Designing a Helical Binder for a DUF1285 Domain

A site that mixes exposed hydrocarbon with charged groups and open loop backbone poses a chemical problem: a binder must cover the nonpolar patches while finding partners for the polar groups it shields from water. The DUF1285 domain-containing protein of a Deltaproteobacteria bacterium presented such a site, with leucines and valines lying among arginines and histidines. The binder was a 73-residue helical miniprotein.

Target sequence: MDPALLQRLREESGLRLDRAGNFWHRGTPVTHARTVAVLHQGIHRAPDGRWATRIGREWAYLEVEDAALFVRRIDGRRAQLASGGWAEIESLALGADDALYARIGGERARLTRAAQLSLSDKLREDSPGNFSVELDGSGFSVGRDPGPDPVKT

Starting binder sequence: MSSLEELERRFERLVREAKSEEALGKAYLFRLIAGGSDEIFSDDDGDDDRREEILDALEWLYDQIKRAIRRNR

The predicted pose of the binder on its target:
């Protein structure tokens, strides 16, 4: 295959990942659970820092609307990602739409509604708009989510 | 041989009928997943759960291509 054509197919995959963690391909929803699982399992940063999904040696860029990573479950200080792996929660933040976000391996992950509800007993509003949570004996101050890209200080 | 090779053969016959951008777009997604999976299916000690997931995804995509072809007749 022509290398230039291959690069165009990777860049113009037609794949989009929306705020809720649903995939869309060329404007139609990808609703098949196993296909969605395969695509989530492959999510990674391409060498140029953009988000992509990889299956073996093949990969394609993703258009990511909000977060590329999603937390499905929380157990203590650990989060299960949509990819199926478990990782430690580094920090928590609240977004403008009341969704929670976690930092995992330095990357921003959005909590699914189910994961966020699982924290409801542990989430405290210390003052208006200021939340905290205790996970496995560790206290987390819930910051403000800066959106898809980190804000420089 | 593997179930992946059988499904790819069915795919190659089906894709000859794909003329619309919708059908061809689904065909490219099929090739991404199938082409990336060759090594997973070529090894006897591979992960059977991973193989099943990929085959299920490819079967679904095959059906989506068929539906797109029919919608554009």

All structures and binding effects described here were computed, and none was measured. In the starting model, L29, L32 and I33 of the binder's second helix lay against largely nonpolar parts of the target, while its third helix ran past target H32, R34, T35 and Q41. Each mutant was built from the best design so far, called the baseline, and compared with it.

1. The double replacement E53D/A57S, in the third helix, was predicted to stabilize the complex greatly. Binder E53 had rested against target R34 and hydrogen-bonded to target Q41. The shorter aspartate gave up that bond and formed a salt bridge with R34, while binder D56 lost its own bridge to the same arginine. Binder A57 had simply touched target T35, whereas serine kept the contact and added hydrogen bonds to the threonine's side chain and backbone. Either change could have supplied the gain, and both were carried into the new baseline.

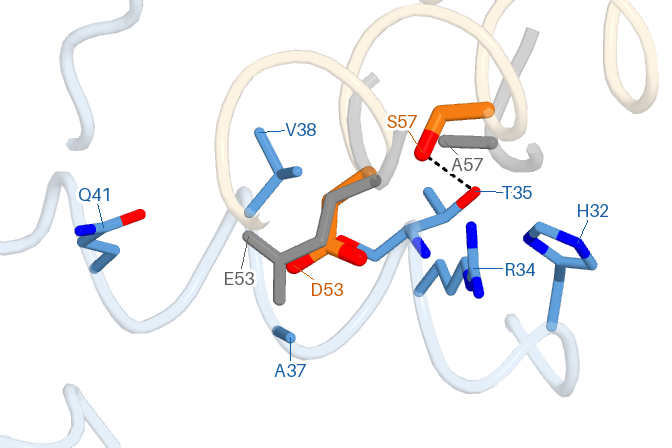
E53D/A57S near target R34, T35 and Q41, with old side chains in gray, new ones in orange and target residues in blue. These views use one predicted model apiece and draw its polar contacts as dashes; the text follows the consensus of the predictions, so the two can differ.

2. D56N, also in the third helix, was predicted to weaken binding severely. In the baseline, binder D56 touched target H32 and R34 and hydrogen-bonded to the histidine; asparagine retained only the contact with R34. An amide is about the size of a carboxylate but lacks its charge, which suggested that a negative group was needed between this histidine and arginine. D56 was kept.

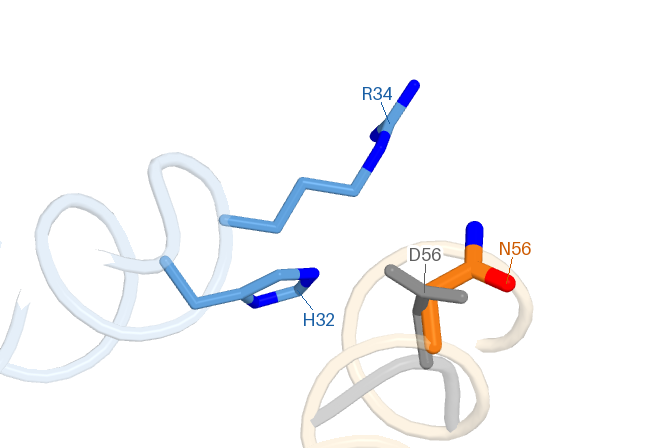
D56N beside target H32 and R34.

3. Y28F/R50E was predicted to be highly damaging. Binder Y28, in the second helix, had lain against target L5 and R8, but the phenylalanine met L6, L9, R10 and A60 instead. In the third helix, the charge reversal at position 50 exchanged a hydrogen bond to target Q41 for a salt bridge with target R34. The whole binder shifted, and its E21 switched partners from target R26 to R8. New salt bridges thus did not guarantee a better interface, although the loss could not be assigned to either replacement. Neither was retained.

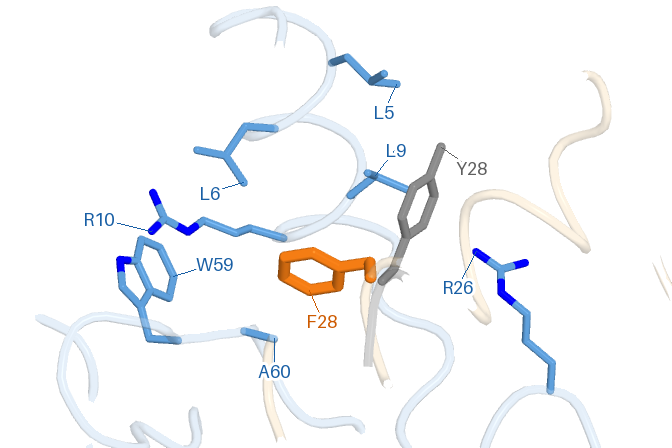
Y28F among target L5, L6, L9, R10 and A60.

4. Binding was predicted to strengthen with I33F, in the second helix. The isoleucine had contacted target L39 and I55, and the phenyl ring kept both while extending to T35 and V38. The larger side chain probably filled this mostly nonpolar patch more completely and excluded more water from it. F33 joined the baseline.

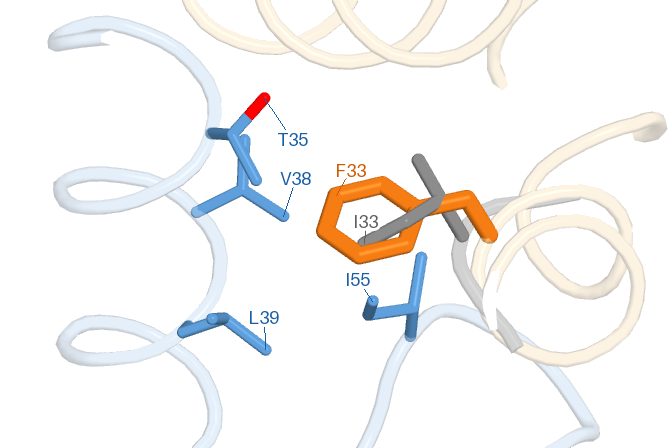
I33F against target T35, V38, L39 and I55.

5. D38N/S57R was predicted to destabilize the complex profoundly, and the binder could no longer be placed reliably on the target. Binder D38, in the second helix, had formed a salt bridge with target R57, which a neutral amide cannot do. Binder S57 had fitted closely against target T35, and arginine would bring both bulk and a positive charge near target R34. Either effect might have been responsible, and the baseline stood.

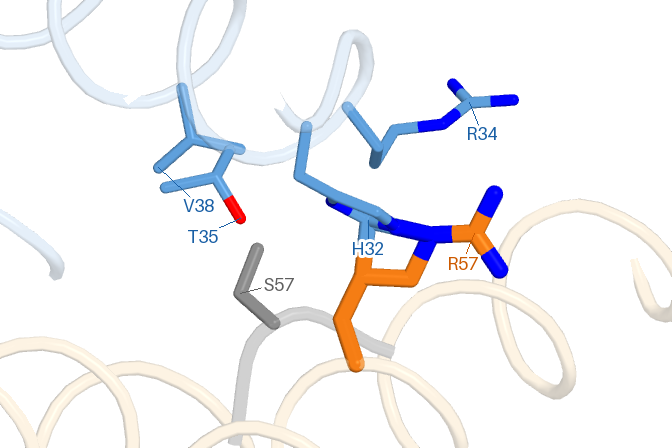
S57R near target H32, R34, T35 and V38.

6. Made alone, Y28F was predicted to weaken binding sharply. In this baseline the binder's tyrosine touched target L5, R8 and L9 and hydrogen-bonded to R8. Without the hydroxyl, the bond disappeared and the ring again lay against target L6, L9, R10 and A60, while binder I54 lost contact with target I55. The hydroxyl appeared to matter even in this leucine-rich region, so tyrosine stayed. Since Y28F was harmful by itself, the result of mutant 3 said little about R50E.

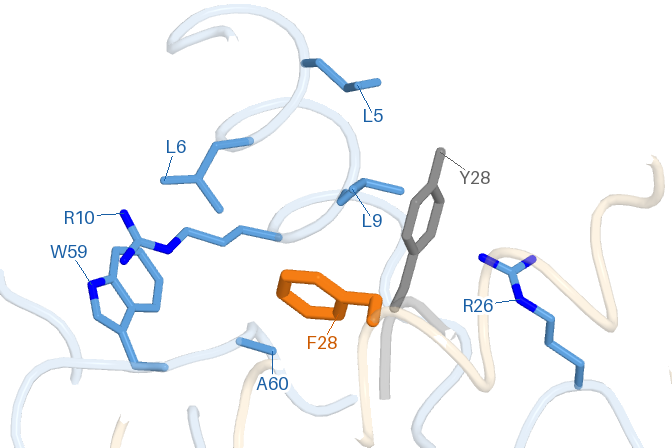
Y28F with target L5, L6, L9, R10 and A60.

7. F33L was predicted to destabilize the complex. Of the patch formed by target T35, V38, L39 and I55, leucine reached only I55. Leucine and isoleucine are both hydrophobic, yet both ranked below phenylalanine here, which pointed to the size and shape of the ring as its advantage. The baseline kept F33.

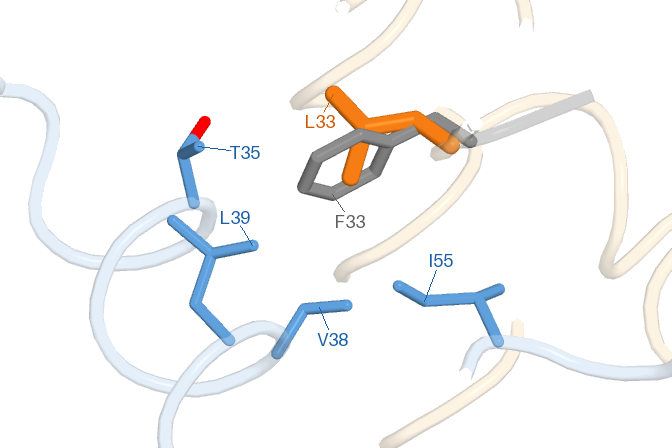
F33L facing target T35, V38, L39 and I55.

8. A large loss of binding was predicted for G25W/I54M. Binder G25, in the second helix, had only grazed target H25 and R26, and tryptophan made contact with E12 and R26. In the third helix, I54 had touched target V38 and I55, but methionine held only V38. Binder D56 also traded its hydrogen bond to target H32 for a salt bridge with R34. The indole may have crowded a close approach, or the flexible methionine may have fitted less well than the branched isoleucine. Both replacements were discarded.

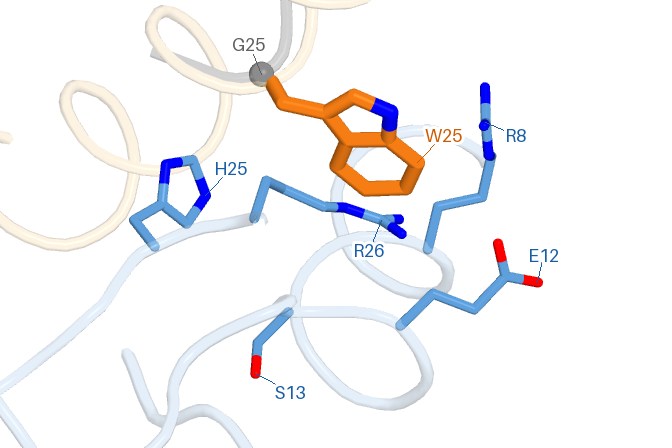
G25W near target E12, H25 and R26.

9. L32F, in the second helix, was predicted to be damaging. The leucine had rested on target I55, E58, W59 and A60, and phenylalanine preserved all of these contacts and added T53. The contacts therefore did not explain the loss; perhaps the rigid ring suited the shape of this surface less well. Enlargement had helped at neighboring position 33, but here leucine was retained.

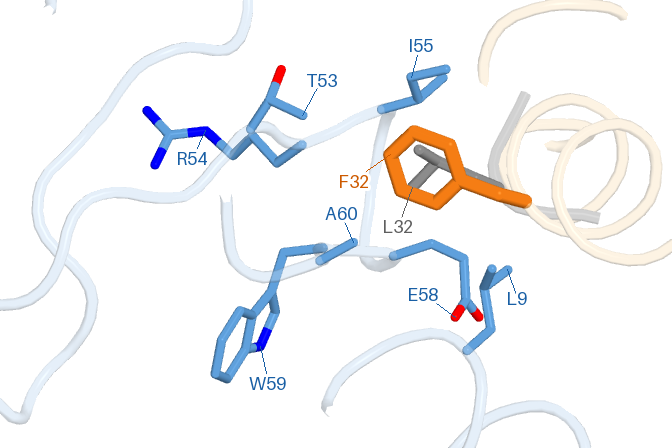
L32F against target T53, I55, E58, W59 and A60.

10. L32D/F33Y was predicted to weaken binding drastically and yielded no dependable model of the complex. Both replacements put polar groups into the binder's hydrophobic contact surface. Aspartate would set a charge against target I55, W59 and A60, close to the like-charged E58, and tyrosine would bring a hydroxyl toward target V38 and L39. The cost of stripping water from these groups was a plausible cause, though their separate effects were unknown. The baseline was unchanged.

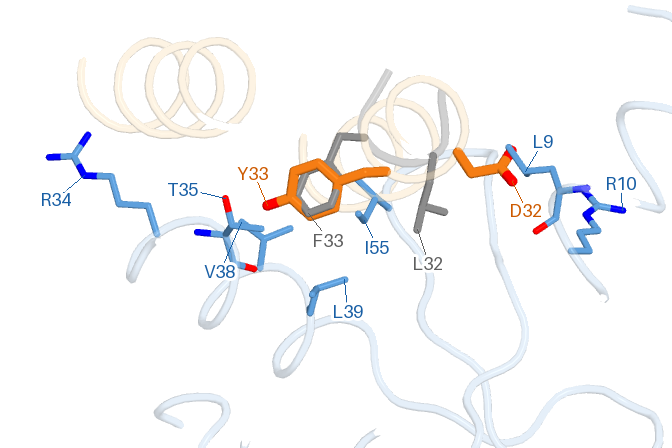
L32D/F33Y laid onto the baseline's pose, with target T35, V38, L39 and I55.

11. G35S, in the second helix, was predicted to be advantageous. Glycine had made a backbone-to-backbone hydrogen bond with target R57. Serine hydrogen-bonded to the backbone of target G56, R57 and E58 and also lay against E58. A small hydroxyl can both donate and accept hydrogen bonds, which probably suited this exposed loop. Elsewhere, binder E21 gained a salt bridge with target R8 and binder K26 a hydrogen bond to target H25, while Y28 left target L5 and L32 left target A60. S35 entered the baseline.

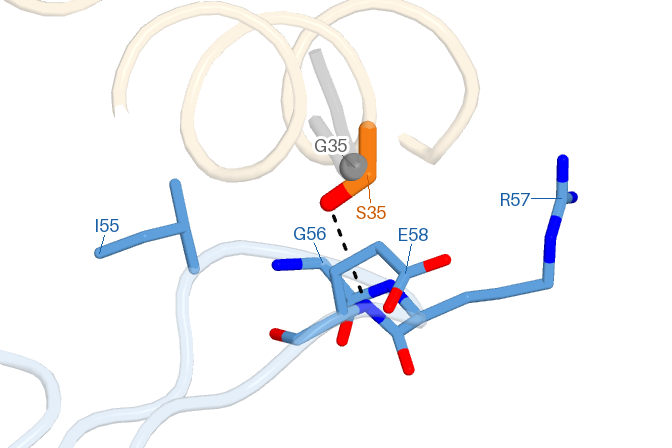
G35S beside target G56, R57 and E58.

12. The pair V15L/S57Q was predicted to destabilize the complex severely, leaving the binding mode uncertain. Binder V15, in the first helix, had only brushed target M1, whereas S57 had been hydrogen-bonded to target T35. Glutamine can form such bonds too, but may have been too long for the space. This agreed with mutant 5, although in both cases a second replacement prevented firm attribution. V15 and S57 remained.

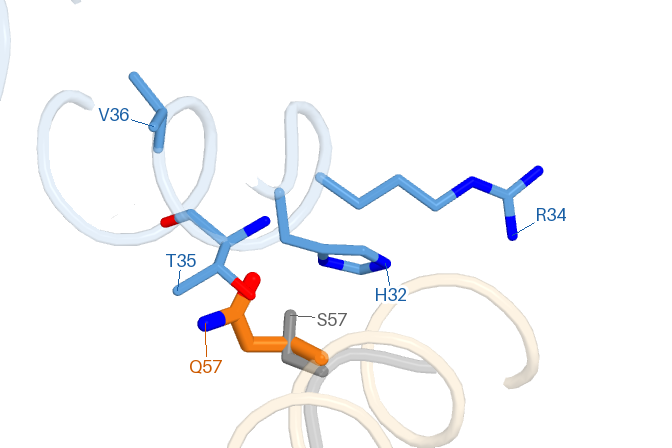
S57Q laid onto the baseline's pose, near target H32, R34 and T35.

13. In the S35 baseline, Y28F was again predicted to weaken binding, though less than before. The binder's tyrosine now lay against target L6, L9 and R10, and hydrogen-bonded to R10, E58 and the backbone of W59. Phenylalanine occupied much the same site without those bonds, and binder S35 lost its bond to the backbone of target R57. The hydroxyl had changed partners but evidently remained useful, and Y28 was kept.

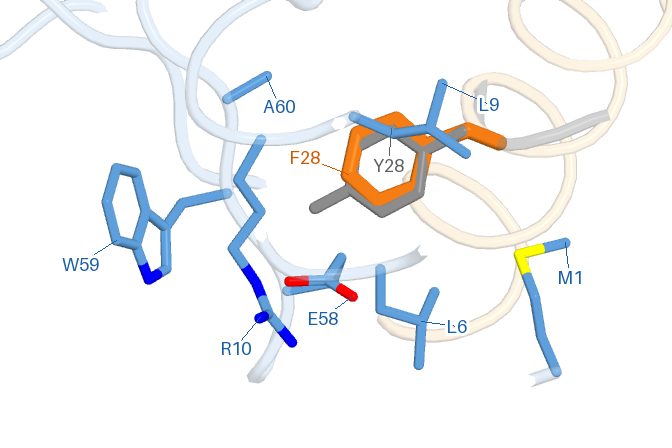
Y28F among target L6, L9, R10, E58 and W59.

14. V15E was predicted to be very damaging. Like valine, the glutamate made only marginal contact with target M1, so its direct contacts offered no explanation. Elsewhere, binder Y28 lost its hydrogen bond to target R10, R31 lost contact with target L6, and S35 lost its bond to the backbone of target G56. A charge in the first helix may have disturbed how the second helix was presented to the target. The baseline retained valine.

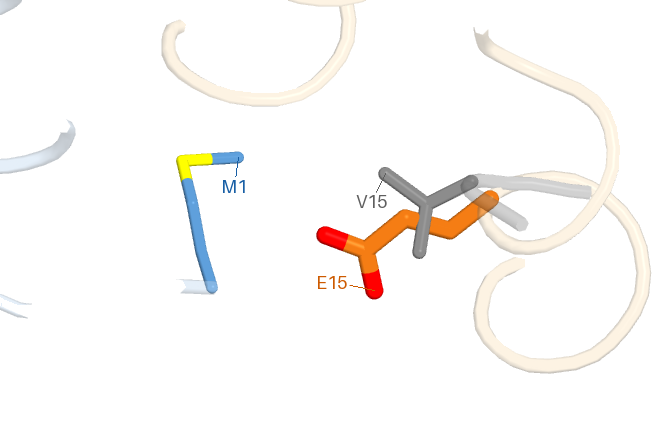
V15E near target M1.

15. S3R, near the start of the first helix, was predicted to be tolerated, with essentially no change in binding. Neither side chain made lasting contact with the target. Binder D56 exchanged its contacts with target H32 for a salt bridge with R34, suggesting that its carboxylate could use either partner. With nothing gained, the replacement was not adopted.

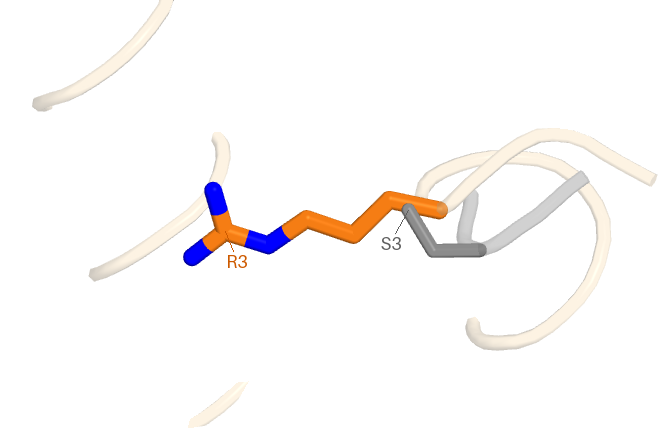
S3R, with no target residue close enough to be drawn.

16. With Y28I, the complex was predicted to be strongly destabilized, and no trustworthy placement of the binder emerged. Isoleucine lacked both the hydroxyl that bonded to target R10, E58 and W59 and the ring that lay against L6 and L9. Phenylalanine had done less harm in the same baseline, implying that ring and hydroxyl each contributed. Tyrosine remained in place.

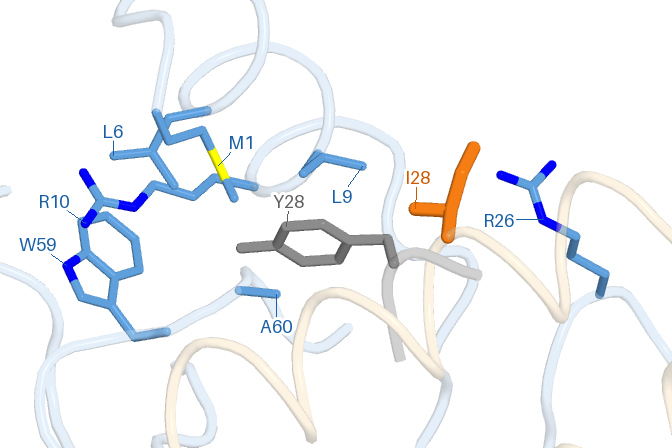
Y28I near target L6, L9, R10 and W59.

17. G36R/K66E was predicted to weaken binding. Binder G36, in the second helix, had made only slight contact with target I55 and G56, and arginine pressed against both. Position 66, in the third helix, had no consistent target contact as lysine or glutamate. Crowding of the target loop, near its positive R57, was a possible cause, but an indirect effect of K66E could not be excluded. Neither replacement was carried forward.

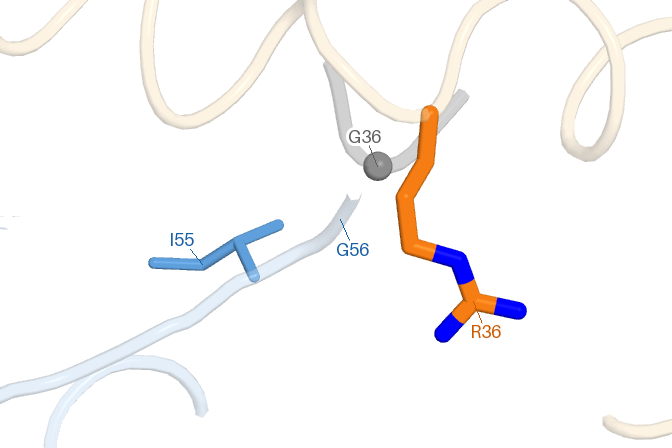
G36R beside target I55 and G56.

The best design was mutant 11, which carried I33F/G35S/E53D/A57S. It was predicted to bind far more strongly than the starting design, and its interface was modelled with confidence.

Final binder sequence: MSSLEELERRFERLVREAKSEEALGKAYLFRLFASGSDEIFSDDDGDDDRREDILDSLEWLYDQIKRAIRRNR

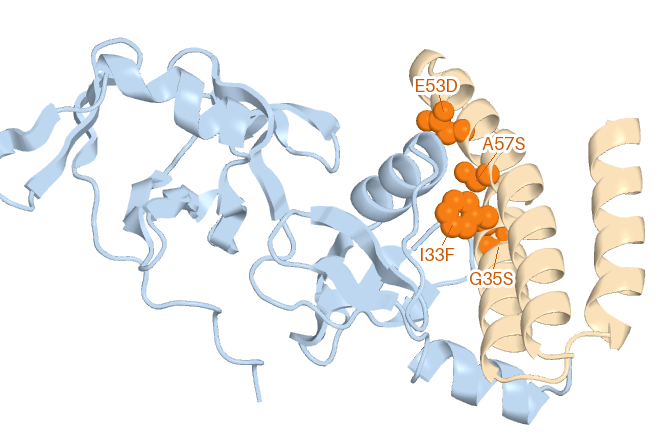
The final complex, with the target in pale blue, the binder in pale orange and side chains differing from the start as orange spheres.

The predictions favored a binder whose second helix supplied closely fitted hydrophobic groups: phenylalanine at 33 for the patch around target V38, L39 and I55, and leucine at 32 against target I55 and W59. Beside these, they favored hydroxyls, with tyrosine at 28 bonding to target R10, E58 and W59, and serine at 35 meeting the backbone of target G56 to E58. On the third helix, they favored a carboxylate at 56 near target H32 and R34, and the combination of aspartate at 53 for R34 with serine at 57 for T35.

The changes to avoid, by the same predictions, were removing the hydroxyl or ring at 28, putting phenylalanine at 32, shrinking 33, neutralizing 56 and introducing glutamate at 15. Bulky residues at 25, 36 and 57 and polar ones at 32 and 33 were also disfavored, though only in double mutants. Throughout, the fit and chemical match of a side chain appeared to matter more than how much of the target it touched.